# Side-chain swaps in an antibody against a DUF3168 protein

A threonine set among alanines on a helix is the most distinctive residue of this site on the target, a DUF3168 domain-containing protein. Nearby lie loops and another helix bearing charged side chains.

Target sequence: MTNAVNAVLAALQQAVKADTALTAALGPQGLSDRTVRPQRFPALVVGTVEARDFSTGEAEGAEILLTLEAWSAVSRREAEGLVAEVRRLADSLPEGLDGFRLVNFRHRRTTSRREVKTGLFVAEAGFRAVVE

Starting antibody Fv: VH: QVQLVQSGAEVKKPGSSVKVSCKASGYNFSTSILEWVRQAPGQGLEWMGIIVVSIGRIDYNQRFKGRVTITADESTSTAYMELSSLRSEDTAVYYCARRTRSPFGGLDLWGQGTLVTVSS VL: DIVMTQTPLSLSVTPGQPASISCRSSQSLTDDDGNTLLHWYLQKPGQSPQLLIYEASKRFSGVPDRFSGSGSGTDFTLKISRVEAEDVGVYYCMQTIQRTSTFGQGTKLEIK

The two are predicted to dock like this:
Amino acid sequence: MTNAVNAVLAALQQAVKADTALTAALGPQGLSDRTVRPQRFPALVVGTVEARDFSTGEAEGAEILLTLEAWSAVSRREAEGLVAEVRRLADSLPEGLDGFRLVNFRHRRTTSRREVKTGLFVAEAGFRAVVE
Amino acid sequence: QVQLVQSGAEVKKPGSSVKVSCKASGYNFSTSILEWVRQAPGQGLEWMGIIVVSIGRIDYNQRFKGRVTITADESTSTAYMELSSLRSEDTAVYYCARRTRSPFGGLDLWGQGTLVTVSS
Amino acid sequence: DIVMTQTPLSLSVTPGQPASISCRSSQSLTDDDGNTLLHWYLQKPGQSPQLLIYEASKRFSGVPDRFSGSGSGTDFTLKISRVEAEDVGVYYCMQTIQRTSTFGQGTKLEIK
Repeated sequence: MTNAVNAVLAALQQAVKADTALTAALGPQGLSDRTVRPQRFPALVVGTVEARDFSTGEAEGAEILLTLEAWSAVSRREAEGLVAEVRRLADSLPEGLDGFRLVNFRHRRTTSRREVKTGLFVAEAGFRAVVE
Repeated sequence: QVQLVQSGAEVKKPGSSVKVSCKASGYNFSTSILEWVRQAPGQGLEWMGIIVVSIGRIDYNQRFKGRVTITADESTSTAYMELSSLRSEDTAVYYCARRTRSPFGGLDLWGQGTLVTVSS
Repeated sequence: DIVMTQTPLSLSVTPGQPASISCRSSQSLTDDDGNTLLHWYLQKPGQSPQLLIYEASKRFSGVPDRFSGSGSGTDFTLKISRVEAEDVGVYYCMQTIQRTSTFGQGTKLEIK
């Protein structure tokens, strides 16, 4: 379970690091796996992660529900644009992960808001991964 | 053919603004990373700013102190650079250029340049 | 901003002889993964600049193999093994390690 989550997150981090548009926007940091509010913008961070056993008769598997958060100090459009690029990358993640097979990786929903207190914009993208 | 085609030369008075267009053809504009570079007569290249079209991220050279505005229109595959409060030292050829698809590459496609002359 | 310093600012070369252009940056252009974000351009008279070398040493498509780039960190060199008449123009180095790119001041190459 934990190893499956780490494999999916590592694949996402590598995909972000290799993407020209995300790298130009985010810089070399790419996707951060921190729970602390980002200090530099724009930022792309891992939000919630939930994993559960999804094994079938002959196949051990996991279902992973995860949220990615795109933060912008400038605009809702920038935050949404970061999520749109991540969704595009999600469609091309490699099937072979470190010790796992990615069966399915699908976008579920995106919501965005402006924090009134800080003026920051955030877009939260939910995904569902099935690994074996 | 893959190309960037810019608007024609302009003559402007000090204190006015100029808006240079850069139309992309032969490739997907939505995935473009475009940069603006100028060259005063007899001088070197000066970087002005960048737009990451798919994300809407724009960064500017601070030397222009907010006088530059970069925009893009995906429906016409056209980027724009507007320089306001023109001065005589803004007389230059203005280029748009595309950054290569590699995140570590340079500017692999250049427009033909747009001469902007600022004179009283 | 990262300052890019080219030397010489001008050189005059007999056809068939080598030429060498130096570019020095005020900060390292090598990122944490070992990528070097330094590029070279040639601007021929009356033309737009054209990419010659990217990532310090990689020749862009269609660039003759007499052009080579080398260096890392803060010190970079463009070499032309045998200068031809068509190599006349101004050569620029450029960094892209920061979001705000910068160019060197240029090196004018002329034929004697």

H: and L: mark the binder's heavy and light chains, and target residues have no prefix. Numbering runs sequentially along each chain. All structures and binding changes come from computer prediction, not measurement.

At the start, CDR-H2 spans both helices, the backbone of CDR-H3 hydrogen-bonds to the threonine, T20, and the light chain reaches K17 and L26. Each trial makes one swap in the best design so far.

## H:V52Y

Would H:V52Y improve binding over the starting design?

Prediction: No, a large setback. H:V52 in CDR-H2 rests against A21 and A24, whereas the tyrosine variant cannot be placed reliably on the target. Alanines let a binder come very close to a helix, which probably leaves no room for a ring. Valine stays.

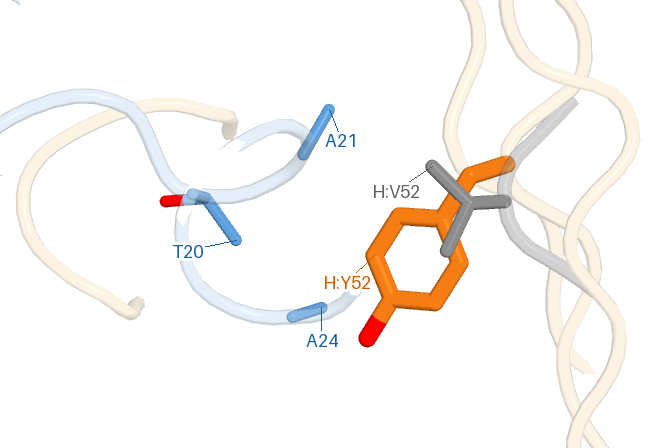
H:V52Y beside T20, A21 and A24, with the old side chain gray, the new one orange and target residues blue. Throughout, dashed lines are the polar contacts of just the one model drawn; the description keeps to bonds found in a majority of the models.

## H:I55N

True or false: with H:I55N, the antibody no longer binds as well as the best design so far.

Prediction: True, it binds far less well. H:I55 in CDR-H2 lies between the helices, touching A21 and A25 on one and E78, G81, L82 and E85 on the other. Asparagine yields no dependable pose, plausibly because a polar amide is costly to bury there.

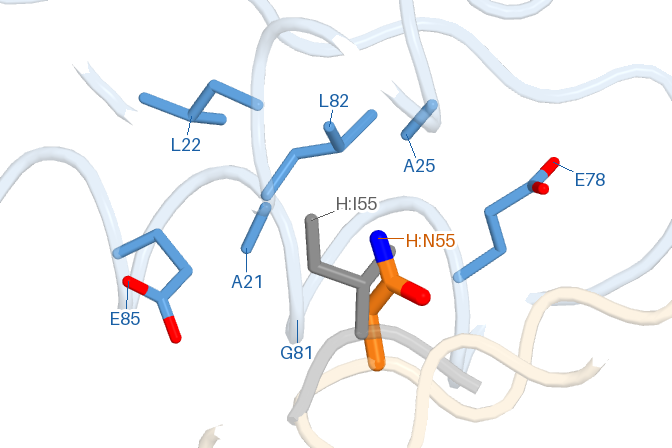
H:I55N overlaid on the earlier pose, among A21, A25, E78, G81, L82 and E85.

## H:S54N

Is the H:S54N variant expected to keep, gain or lose binding?

Prediction: Likely to lose binding. H:S54 in CDR-H2 hydrogen-bonds to E85, and with asparagine the arrangement of the complex is uncertain. An amide can also donate a hydrogen bond, but its extra reach may not suit this spacing.

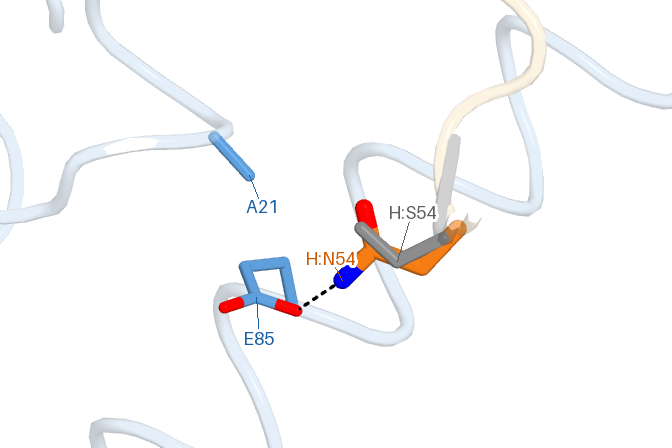
H:S54N near A21 and E85.

## H:P103L

What is the expected outcome of H:P103L?

Prediction: Probably diminished binding. H:P103 in CDR-H3 only grazes A18, T20 and T23, and the leucine variant has no trustworthy placement. Such light contacts explain little, though proline's rigid ring may help shape the loop.

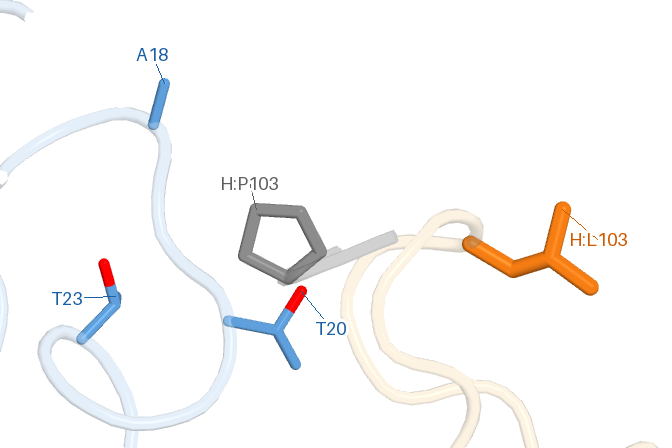
H:P103L overlaid on the earlier pose, near A18, T20 and T23.

## L:D33W

Is L:D33W any cause for concern about binding?

Prediction: Yes, binding is expected to worsen. L:D33 in CDR-L1 forms a salt bridge with K17. Tryptophan leaves the pose in doubt, perhaps because it adds bulk while removing the lysine's negative partner. The starting design remains the best so far.

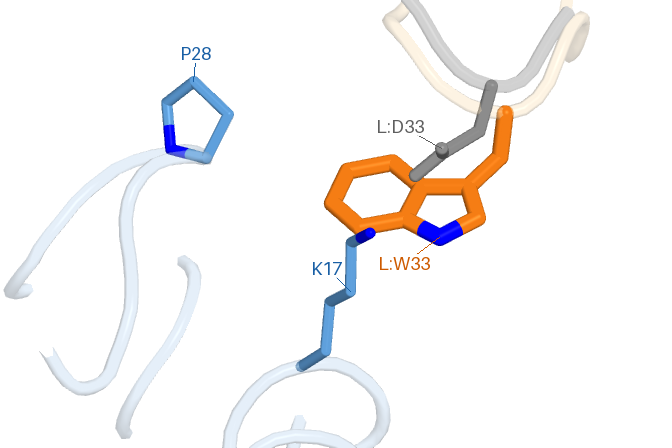
L:D33W overlaid on the earlier pose, near K17 and P28.

## H:F104R

Does binding get worse or better with H:F104R?

Prediction: Better, most likely. H:F104 in CDR-H3 has no lasting contact with the target. Arginine hydrogen-bonds to the backbone of K17 and lies against A18, so a flexible chain with a hydrogen-donating tip seems to suit this spot. Elsewhere, L:D33 gains a hydrogen bond to Q14 and L:R99 meets A24. The swap is carried forward.

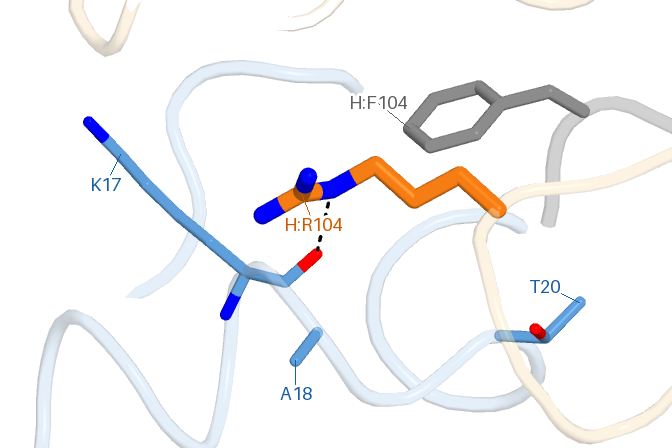
H:F104R beside K17, A18 and T20.

## H:P103L with H:R104 in place

Would H:P103L improve the best design so far, now that its neighbor is arginine?

Prediction: No, a setback. The proline now merely brushes T20, and leucine again gives no reliable complex. A loss beside either neighbor suggests that proline matters to the loop's own conformation.

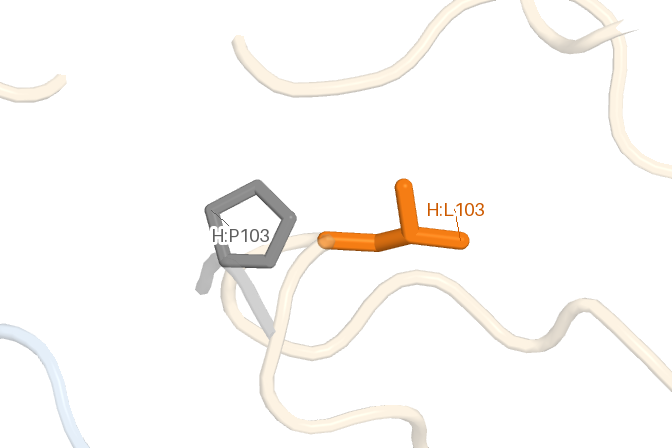
H:P103L overlaid on the earlier pose, with no target residue close enough to draw.

## H:I55L

True or false: with H:I55L, binding falls short of the best design so far.

Prediction: True, and by a wide margin. H:I55 nestles against A25, E78, G81, L82 and E85, while the leucine variant finds no convincing fit. Leucine matches isoleucine in size and is similarly hydrophobic, but branches one carbon farther out. Together with the asparagine trial, this suggests that shape matters here as well as hydrophobicity.

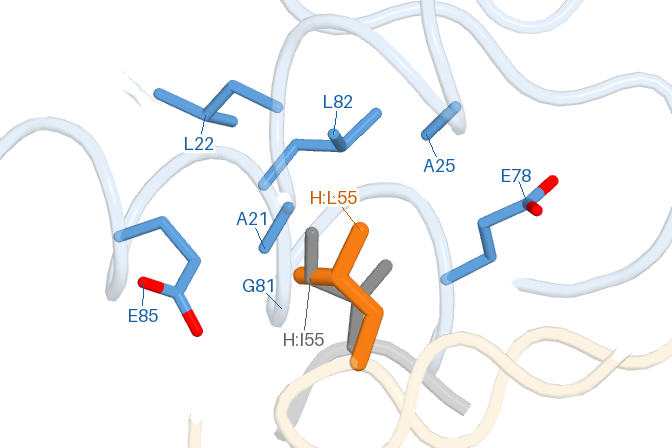
H:I55L among A21, L22, A25, E78, G81, L82 and E85.

## H:S54K

Should we expect H:S54K to keep, gain or lose binding?

Prediction: Likely to lose a great deal. Lysine could in principle turn serine's hydrogen bond with E85 into a salt bridge, but no credible pose emerges. Both larger replacements fare worse than serine, which points to limited space, and the nearby R88 may also repel lysine.

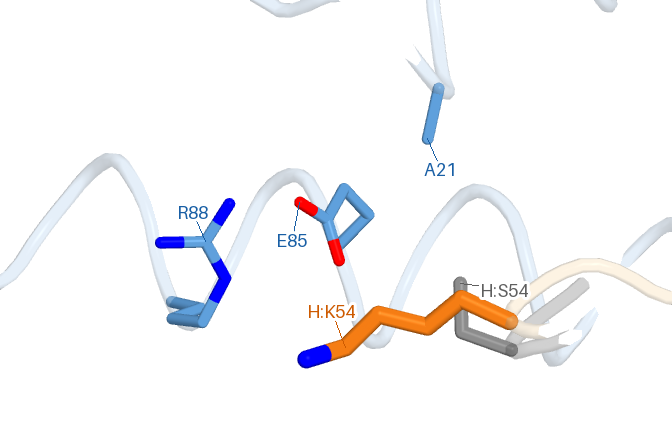
H:S54K near A21, E85 and R88.

## L:R99F

What is L:R99F expected to do to binding?

Prediction: Probably diminish it sharply. L:R99 in CDR-L3 touches A24 here and hydrogen-bonds to the L26 backbone in the starting design. The phenylalanine variant's contacts are too uncertain to read, but its ring cannot donate such a bond, which may account for the loss.

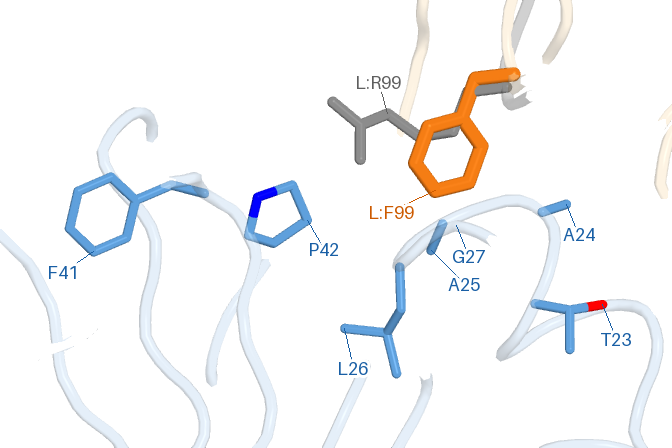
L:R99F overlaid on the earlier pose, near A24, A25, L26, G27, F41 and P42.

## H:R101Y

Should I worry about what H:R101Y does to binding?

Prediction: Yes, binding is expected to be much worse. H:R101 in CDR-H3 hydrogen-bonds to T20 through its backbone and forms a salt bridge with E85, despite lying close to the positive R88. With tyrosine the binder cannot be positioned with confidence. Losing the bridge probably outweighs any relief from repulsion.

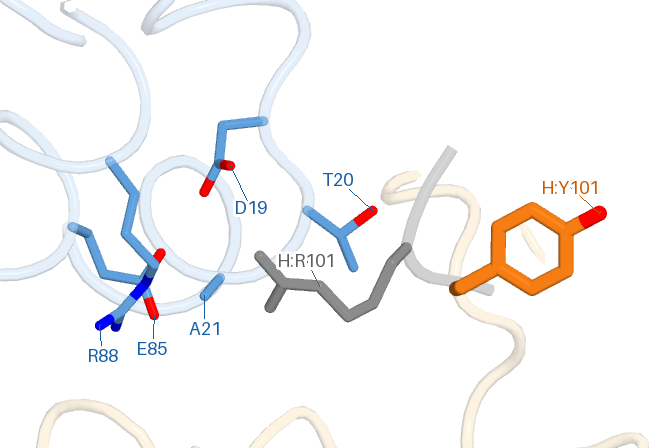
H:R101Y near D19, T20, A21, E85 and R88.

## H:T100S

Can you tell me whether binding gets worse or better with H:T100S?

Prediction: Much better, most likely. Threonine and serine at this CDR-H3 position make the same backbone hydrogen bond to T20, so the direct contact does not explain the gain. Around it, H:V52 picks up A24 and H:R101 settles against T20, while L:D33 lets go of Q14 and L:R99 of A24. Dropping a methyl group may let the heavy-chain loops sit more comfortably. The swap joins H:F104R in the best design so far.

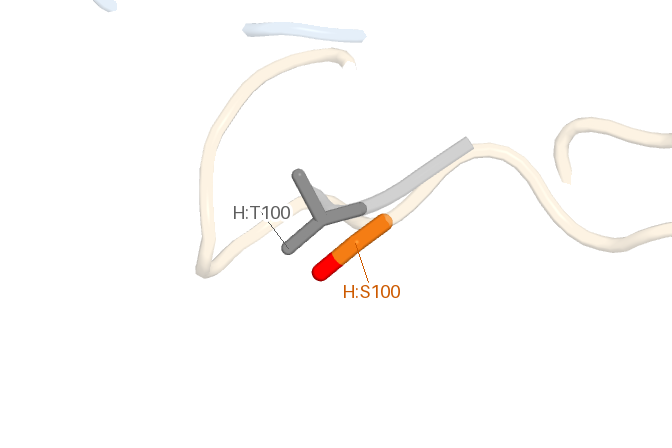
H:T100S, with no target residue close enough to draw.

## H:R104W

Would moving to the H:R104W variant improve binding?

Prediction: No, a major setback. H:R104 leans on A18, whereas tryptophan makes no consistent contact. H:I55 trades E78 for L22, H:S100 loses its bond to T20 and H:R101 its packing there. New hydrogen bonds, from H:S102 to T20 and from L:R99 to L26, apparently do not compensate. Neither aromatic residue seen at this position engages the target, and arginine stays.

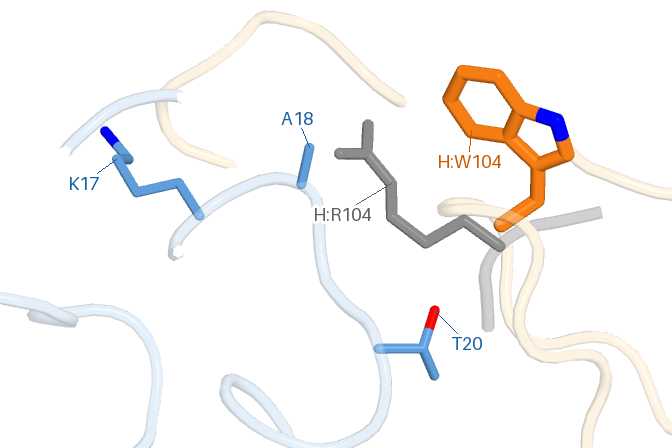
H:R104W beside K17, A18 and T20.

## H:R101L

True or false: the H:R101L variant binds less well than the best design so far.

Prediction: True, far less well. Leucine keeps the backbone hydrogen bond to T20 but gives up the packing there and the salt bridge with E85. H:R99 and H:S100 also lose contacts with T20, and H:R104 with A18, though H:I33, H:I55 and H:P103 gain packing. Both uncharged replacements fare poorly, supporting the idea that the bridge steadies CDR-H3.

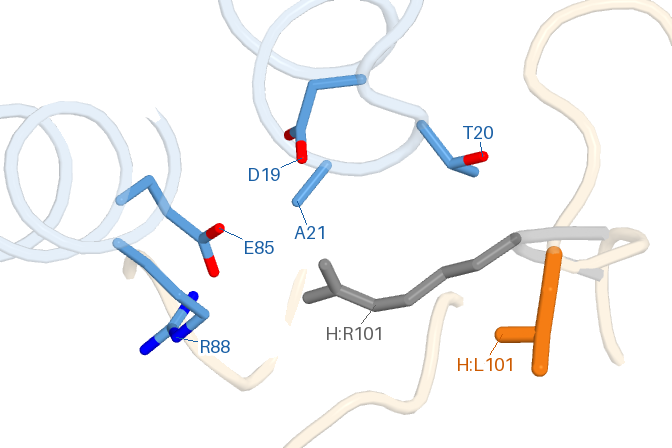
H:R101L near D19, T20, A21, E85 and R88.

## H:R57Y

Is binding expected to be kept, gained or lost with H:R57Y?

Prediction: Likely to gain binding. H:R57 in CDR-H2 lies against A25 and P42 and forms a salt bridge with E78. Tyrosine gives up the bridge but covers A24 as well as A25 and P42, a nonpolar patch that plausibly suits a flat ring. H:I55 shifts from A25 and E78 to L22, and H:V52 leaves A24. Meanwhile H:R104 reaches T20, and L:R99 hydrogen-bonds to the L26 backbone. The swap is carried forward.

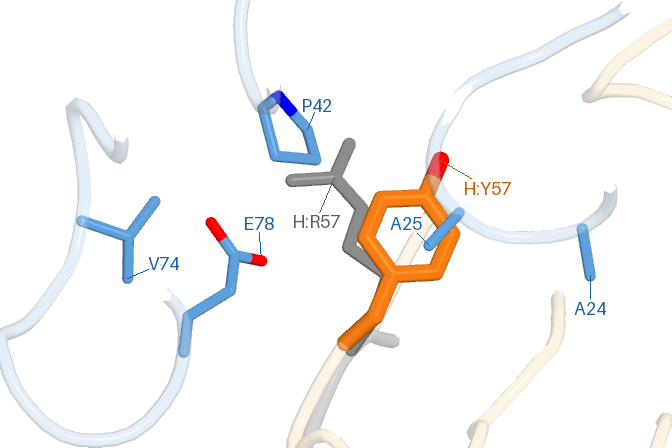
H:R57Y near A24, A25, P42, V74 and E78.

## L:L29V

What binding outcome is expected from L:L29V?

Prediction: Probably unchanged binding. Neither leucine nor valine at this CDR-L1 position holds a contact with the target. H:R104 slips off T20 at no evident cost. The swap is not kept.

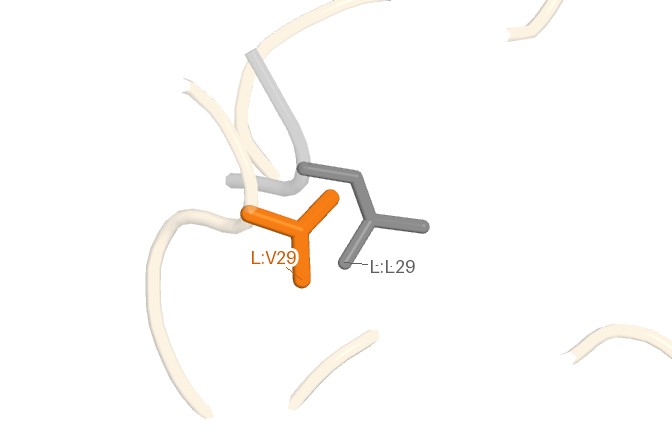
L:L29V, with no target residue close enough to draw.

## Which design is best overall?

The design carrying H:R57Y/H:T100S/H:F104R is predicted to bind far better than the start, and its interface is modelled with confidence.

Final sequence: VH: QVQLVQSGAEVKKPGSSVKVSCKASGYNFSTSILEWVRQAPGQGLEWMGIIVVSIGYIDYNQRFKGRVTITADESTSTAYMELSSLRSEDTAVYYCARRSRSPRGGLDLWGQGTLVTVSS VL: DIVMTQTPLSLSVTPGQPASISCRSSQSLTDDDGNTLLHWYLQKPGQSPQLLIYEASKRFSGVPDRFSGSGSGTDFTLKISRVEAEDVGVYYCMQTIQRTSTFGQGTKLEIK

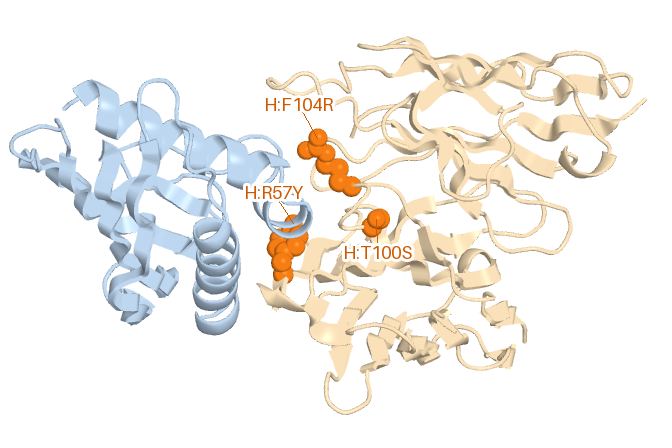
The whole final complex, with the target pale blue, the binder pale orange and the side chains of H:Y57, H:S100 and H:R104 as orange spheres.

## What does this target want from a binder?

In CDR-H2, the predictions favor a close fit: compact H:V52 against A21, small polar H:S54 bonded to E85, and beta-branched, hydrophobic H:I55 between the helices. Over A24, A25 and P42 they prefer aromatic H:Y57, even at the price of a salt bridge.

In CDR-H3, which gathers around T20, they favor H:R101 paired with E85 and flexible H:R104 against the helix, with H:S100 and H:P103 probably setting the loop's shape. In the light chain they favor acidic L:D33, the starting partner of K17, and L:R99, which in the final design hydrogen-bonds to the backbone of A25, L26, F41 and P42.

They argue against enlarging H:V52 or H:S54, replacing H:I55 even with leucine, trading away H:P103, removing the charge of H:R101, or putting aromatic rings in place of H:R104, L:D33 or L:R99.